Our target is a bacterial DUF427 domain-containing protein.

Target sequence: MRASVKGSVVADSNDVIACAGYQYFPTRDVRTEWLEKTARTPDDLKCPHGVQFYDVIIDGDRYARAAWQYEAPLPAMQATAERFGFWRDVEVKP

Starting nanobody, numbered sequentially along the chain: ELQLVESGGGLVQAGGSLTVSCAASGDTISNYLMGWSRQAPGKERELVAEINANGDASYADTVKGRFTISRDNAKNTLYLQMNSLKPEDTAMYYCAAIRGPSSFEGAGHWGQGTQVTVSG

A model of the two together, with the target as the first chain:
């Protein structure tokens, strides 16, 4: 499973977990040097799983809020703990 | 396109039980994070319970031990069993199917609601 933006690979793993329509990549397989935490919005603060969004930054190009991690997942999302999800500008393909 | 219709609401005495249902059509719920929220008059909508595709559930503290969320993917239906009902459980109950990483990122689907009224 590979997460990429315009051909740049931000994550590549054979140990992803599919949950609720997204693929969750283990942190060790993610280019975390390309991820920058964003300020939590009022809506983010309402998330019961403690969602933290990240911008994906590649060669100065910023892809806003294109990755996330649950920092305090409740049991329904516990399997995604310490993993990154990707959406929007980030394409996820086998 | 996923469509959600809640049913099973009604008037019930305090201490009573009620099951509300959410029938889905147009898509399967099997890959969605499903949930129930509620809204009492003059209050904001609050999350009551969630269940993921694997059947792992979580609950708001105000309903833990009294409410049980379940899903039947073969019938494309979500359930909420409510026991030991209290007047403060009176609300419009909404079914939700969530594709976004946050329930407030706008990628979810919501039904029109079913009214639950608990009289003391």
């Amino acid at each position: 499973m590979r997460a990429s933006v315009k051909g740049s690979v931000v994550a590549d793993s054979n140990d992803v977990i599919a949950c609720a329509g997204y693929q969750y990549f283990p942190t060790r397989d993610v280019r975390t040097e390309w991820l920058e935490k964003t300020a939590r919005t009022p809506d983010d603060l309402k998330c019961p799983h403690g969602v933290q969004f990240y911008d994906v930054i590649i060669d100065g190009d910023r892809y806003a809020r294109a990755a996330w991690q649950y920092e305090a997942p409740l049991p329904a999302m516990q399997a995604t703990a310490e993993r990154f999800g990707f959406w929007r500008d980030v394409e996820v393909k086998p | 396109e996923l469509q959600l219709v809640e049913s099973g609401g009604g008037l019930v005495q305090a201490g009573g039980s009620l099951t509300v249902s959410c029938a889905a059509s147009g898509d399967t719920i099997s890959n969605y994070l499903m949930g129930w929220s509620r809204q009492a008059p003059g209050k904001e909508r609050e999350l009551v319970a969630e269940i993921n595709a694997n059947g792992d559930a979580s609950y708001a503290d105000t309903v833990k031990g009294r409410f049980t969320i379940s899903r039947d993917n073969a019938k494309n239906t979500l359930y909420l069993q409510m026991n030991s009902l209290k007047p403060e459980d009176t609300a419009m109950y909404y079914c939700a199917a969530i594709r976004g990483p946050s329930s407030f990122e706008g990628a979810g689907h919501w039904g029109q609601g079913t009214q639950v009224t608990v009289s003391g």

Every structure and every effect on binding that follows comes from computation, not from experiment.

## Variant 1: L33I+R99Y+F104D

Carrying L33I+R99Y+F104D, the binder is predicted to hold the target more weakly than the starting design does. CDR1 gets a β-branched side chain, while CDR3 loses a positive charge and gains a negative one. Neither design can be placed reliably on the target, so contacts cannot tell us why.

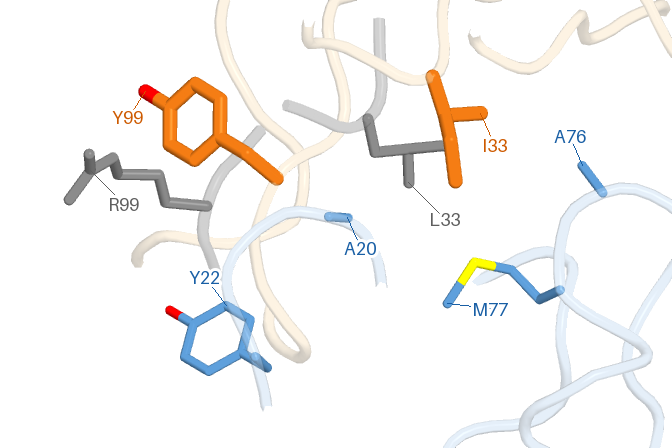
L33I+R99Y near target A20, Y22, A76 and M77, with old side chains in gray, new ones in orange and target residues in blue. Here and below, any dashes link polar atoms that lie close in one sampled model; the text follows the consensus of the predictions, so the two can differ.

## Variant 2: E50Q+N52E+S58L

If we make E50Q+N52E+S58L instead, affinity will probably decrease. These changes move a negative charge along CDR2 and replace a small hydroxyl side chain with a hydrophobic one. The binding geometry stays uncertain, and we keep the starting design.

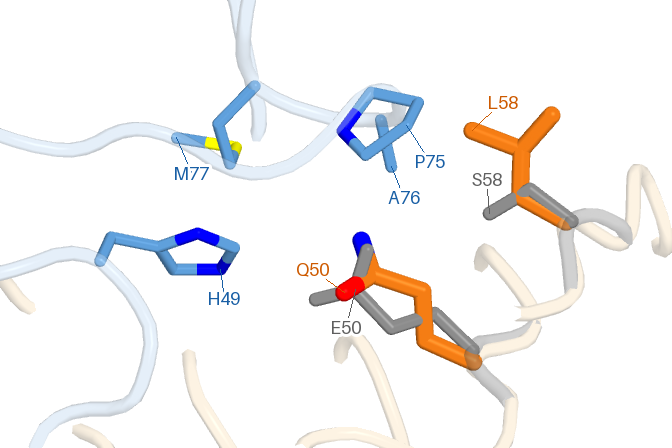
S58L+E50Q near target H49, P75, A76 and M77, with the old binder laid onto the new pose.

## Variant 3: P101W

With P101W, predicted affinity falls. A compact, rigid proline in CDR3 becomes a large aromatic residue, but again we have no trustworthy pose to explain the loss.

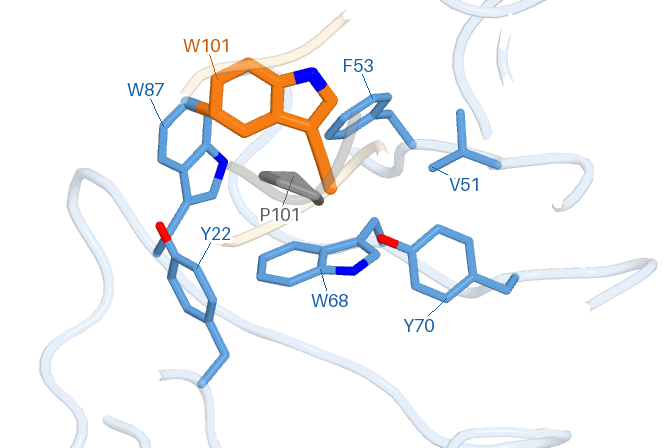
P101W among target Y22, F53, W68, Y70 and W87.

## Variant 4: S58N+S102L+E105G

For S58N+S102L+E105G, the prediction is a far tighter binder than the starting design. We now have a well-defined complex. In CDR2, N58 rests against target L74 and P75 and hydrogen-bonds to the backbone of target A76. In CDR3, L102 meets target F53, while G105 just grazes target D43.

Asparagine reaches farther than serine, and leucine suits an aromatic neighbor, so both plausibly help, though we cannot divide the credit. All three changes go forward.

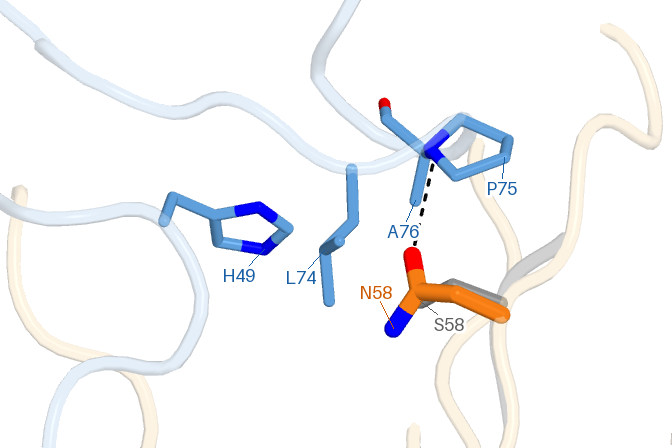
S58N beside target H49, L74, P75 and A76.

## Variant 5: N54E

Carrying N54E, the binder forms a stronger modelled interaction than the best design so far. Neither asparagine nor glutamate at this CDR2 position keeps a stable contact with the target, so the contacts leave the gain unexplained. We keep E54.

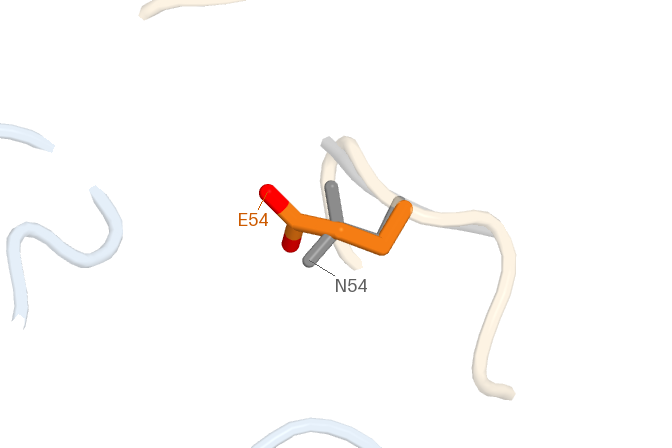
N54E, with no target residue close enough to draw.

## Variant 6: L33R+N58S

If we introduce L33R+N58S, affinity is expected to decrease sharply. Binder L33 had been lying against target M77, with N58 holding the target's L74–A76 loop, and now the pose is uncertain. A charge beside methionine may be unwelcome, serine may be too short to reach the loop, or both.

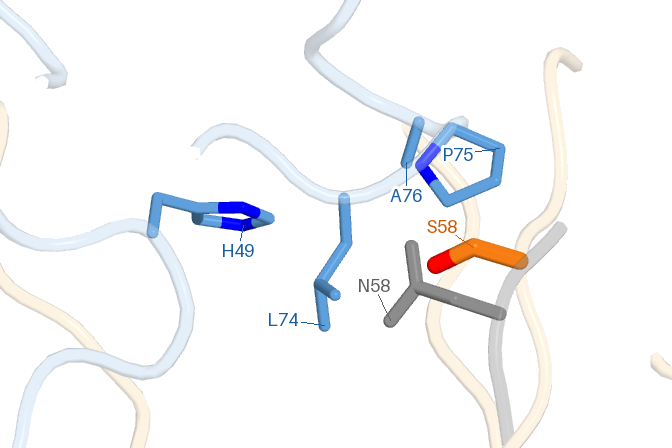
N58S beside target H49, L74, P75 and A76.

## Variant 7: N52Q

With N52Q, computed affinity falls steeply. N52, in CDR2, sits against target A76 and hydrogen-bonds to its backbone. Glutamine offers the same amide one methylene farther out, yet no reliable pose remains, which suggests that the reach of the side chain matters here.

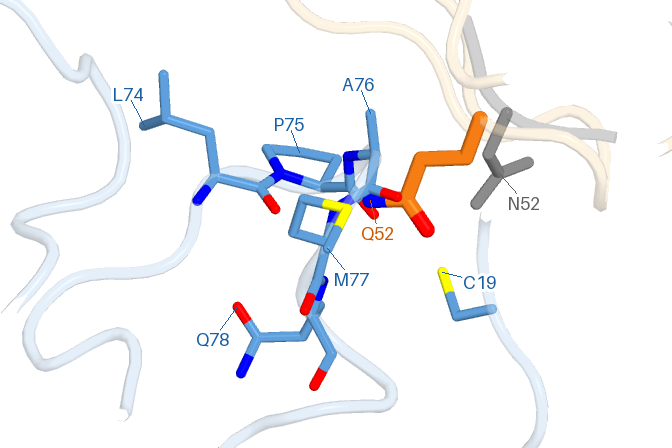
N52Q near target P75, A76 and M77, with the variant laid onto the earlier design's pose.

## Variant 8: E50L

For E50L, the prediction is a much looser binder than the best design so far. E50, in CDR2, hydrogen-bonds to target H49. Leucine's side chain cannot make that bond, which may be why the binder no longer settles into a clear position.

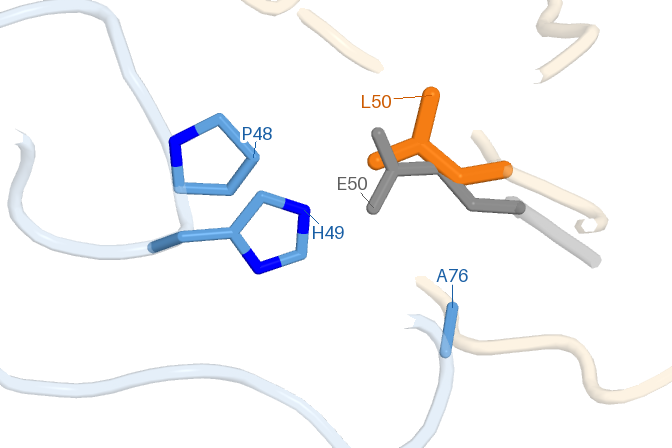
E50L beside target P48, H49 and A76.

## Variant 9: L33I+P101E+S103K

Carrying L33I+P101E+S103K, the binder forms a far weaker predicted interaction. Beforehand, L33 touches target M77, P101 nestles against target F53, W68 and W87, and S103 has no lasting partner. Afterward, the binder sits differently, and none of the new residues holds a contact. A carboxylate facing aromatic rings is a likely problem, although this variant does not isolate it.

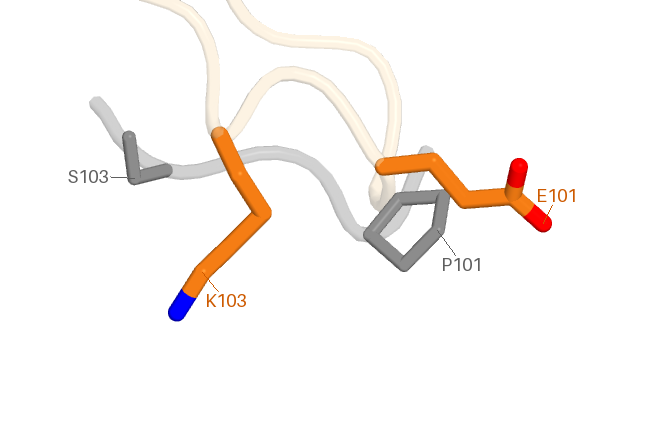
P101E+S103K, with the old binder laid onto the new pose and no target residue close enough to draw.

## Variant 10: R99S

If we make R99S, affinity will probably decrease. Arginine at this CDR3 position lies against target G21 and Y22. With serine, that packing gives way to a backbone hydrogen bond to target Y22, and binder L33 loses its contact with target M77. The new bond apparently does not make up for the lost packing.

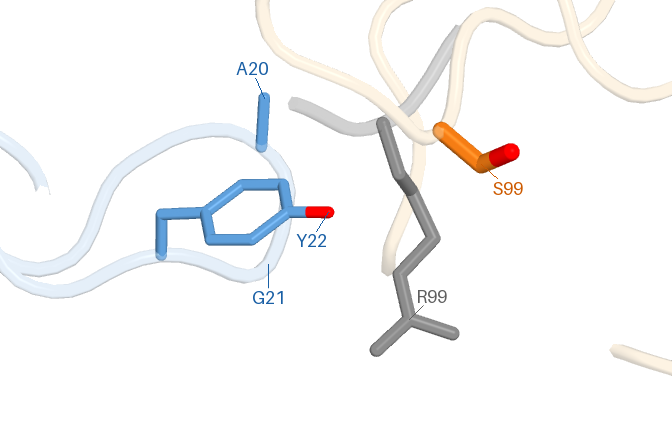
R99S beside target A20, G21 and Y22.

## Variant 11: A53P+E54N+D56F

With A53P+E54N+D56F, modelled affinity falls a long way, and the pose becomes unreliable. Of these CDR2 residues, only D56 had been brushing the target, at P75 and A76, so lost contacts explain little. We have undone the favorable N54E, and proline may also distort the backbone next to binder N52.

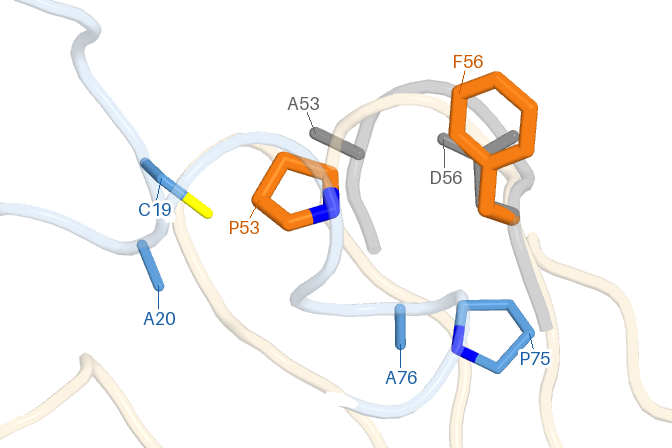
D56F+A53P near target C19, A20, P75 and A76, with the variant laid onto the earlier design's pose.

## Variant 12: N52T

For N52T, we get a binder predicted to be far looser, with no dependable pose. Threonine can form hydrogen bonds, but it is shorter than asparagine and branches near the backbone. It probably cannot reproduce N52's bond and fit against target A76.

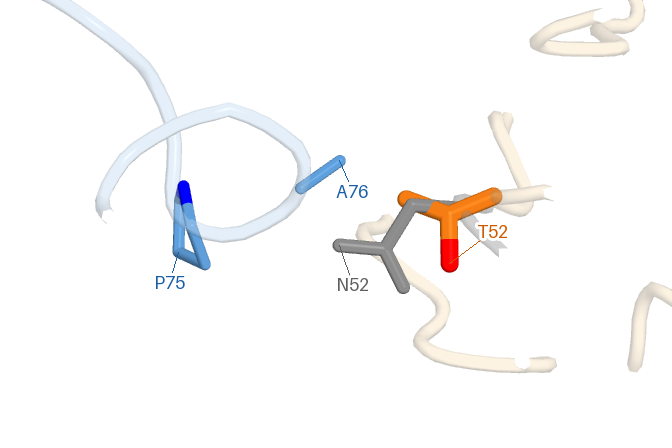
N52T beside target P75 and A76.

## Variant 13: N52S+D56F

Carrying N52S+D56F, the binder is expected to interact more weakly than the best design so far. S52 still touches target A76 but loses the hydrogen bond, while F56 leans on target P75, which aspartate only skimmed. The missing bond plausibly outweighs the added packing. Notice that the pose survives, so F56 need not disrupt it.

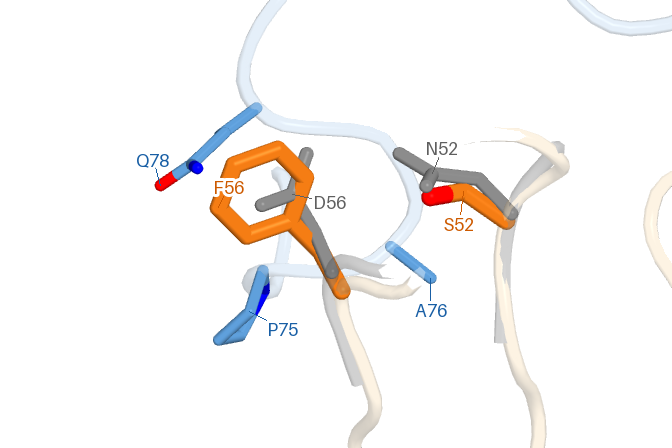
N52S+D56F beside target P75, A76 and Q78.

## Variant 14: E50D+N52I

If we make E50D+N52I, predicted affinity decreases greatly, and the binder's placement becomes unclear. Aspartate keeps the charge but may fall short of target H49, and isoleucine has no polar group for the backbone of target A76. Either loss could be responsible.

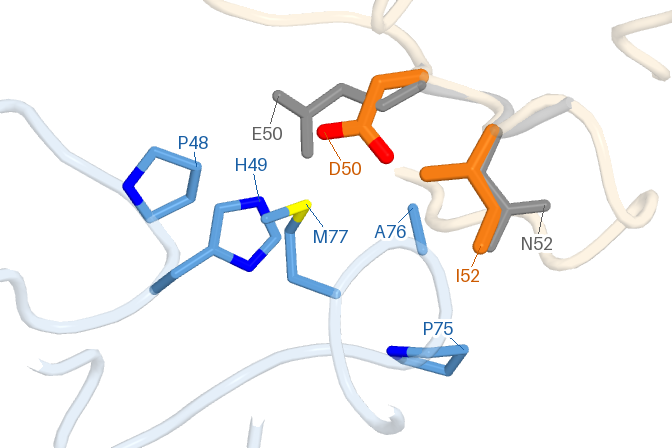
E50D+N52I near target H49, P75 and A76, with the variant laid onto the earlier design's pose.

## Variant 15: G105E+G106V

With G105E+G106V, predicted affinity rises. In the best design so far, neither CDR3 glycine keeps a contact. Now E105 lies against target K46 and V106 against target D43, both helical residues. Binder G100 also gains a backbone-to-backbone hydrogen bond with target A20, although L33 lets go of target M77.

Glutamate complements lysine's charge, and replacing two glycines may steady the loop. We carry both changes forward, which returns position 105 to its starting residue.

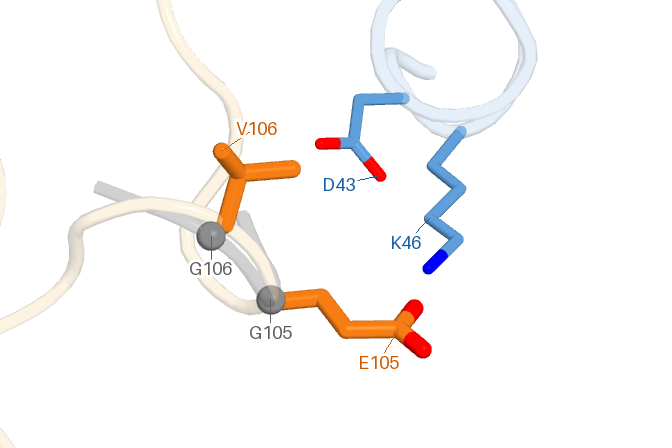
G105E+G106V beside target D43 and K46.

## Variant 16: E50I+A57L

For E50I+A57L, the computed outcome is a much looser binder, without a clear pose. E50 had been bonding to target H49 and touching target A76, whereas A57 hardly reached target P75. Losing the glutamate is the likelier cause, given E50L, but extra bulk at 57 may contribute.

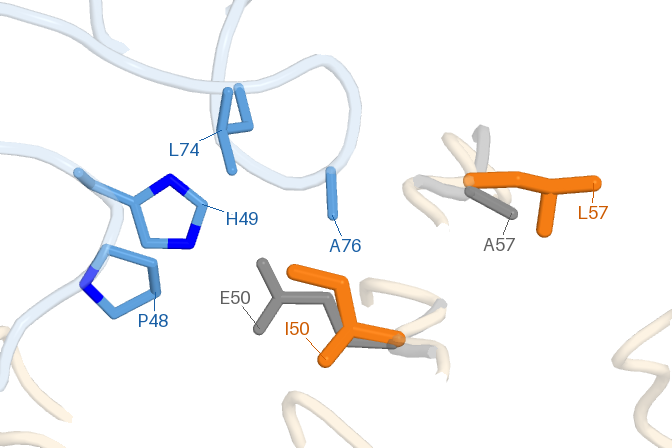
E50I+A57L near target P48, H49, L74 and A76, with the variant laid onto the earlier design's pose.

## Variant 17: G100T+P101K+S103T

Carrying G100T+P101K+S103T, the binder forms a far weaker modelled interaction and cannot be placed with confidence. Before the changes, G100's backbone bonds to target A20 and Y70, P101 meets the aromatic patch, and S103 lightly touches target D43, K46 and C47. Threonine may crowd the close approach at 100, and lysine probably fits the patch less well than proline.

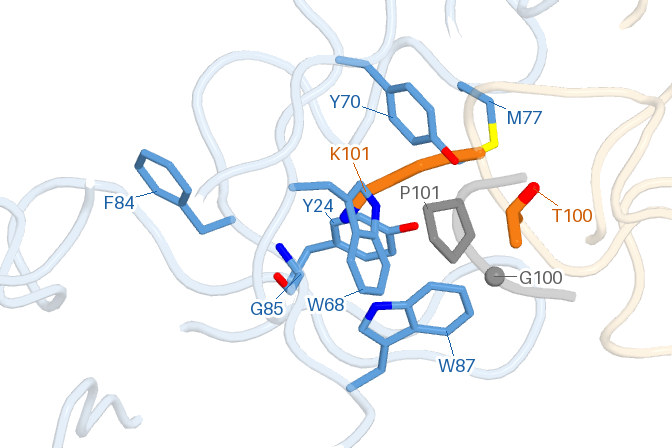
G100T+P101K near target W68, Y70 and W87, with the variant laid onto the earlier design's pose.

## Variant 18: R99Y+G100Y

If we make R99Y+G100Y, affinity is expected to decrease sharply. R99 had been resting on target A20, with G100's backbone bonded to target A20 and Y70. No convincing pose remains, perhaps because two large rings keep CDR3 from coming close enough to make those bonds.

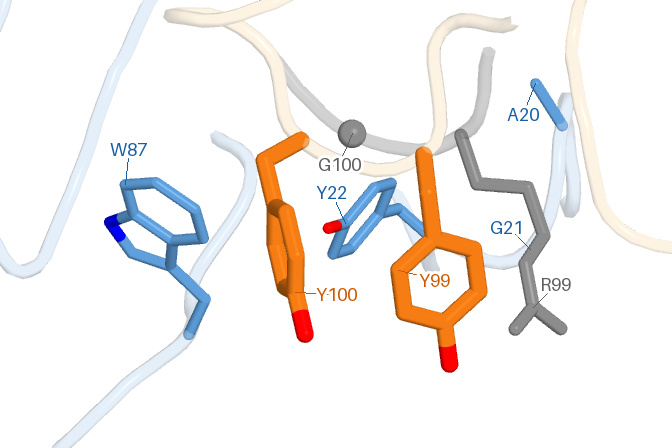
R99Y+G100Y near target A20, G21, Y22 and W87.

## What this target wants

The best design overall is variant 15. It differs from the start by N54E+S58N+S102L+G106V and is predicted to bind far more tightly, through a confidently modelled interface.

Final sequence: ELQLVESGGGLVQAGGSLTVSCAASGDTISNYLMGWSRQAPGKERELVAEINAEGDANYADTVKGRFTISRDNAKNTLYLQMNSLKPEDTAMYYCAAIRGPLSFEVAGHWGQGTQVTVSG

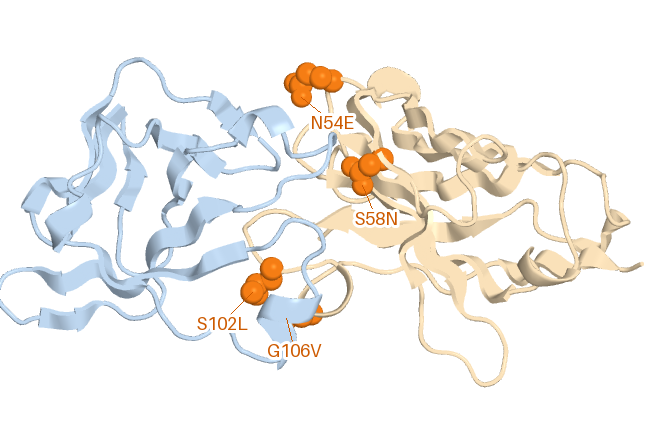
The whole final complex, with the target in pale blue, the binder in pale orange and side chains that differ from the start as orange spheres.

So what do the predictions favor? In CDR2, they favor polar side chains of a particular reach: glutamate at 50 for target H49, and asparagines at 52 and 58 for the backbone of target A76. Glutamate at 54 also helps, without an evident partner. CDR1 adds a backbone hydrogen bond from N31 to target G21.

In CDR3, they favor a long arginine at 99 against target A20, and glycine at 100, whose backbone bonds to target A20 and Y70. Next come the nonpolar P101 and L102, which together cover the target's aromatic patch of F53, W68 and W87. E105 and V106, favored as a pair, extend the interface to target K46 and D43.

The predictions argue against hydrophobic residues at 50, even conservative replacements at 52, and shortening 99 to serine. Bulk at 100 and charge at 101 also look worth avoiding, although that evidence comes only from combined changes.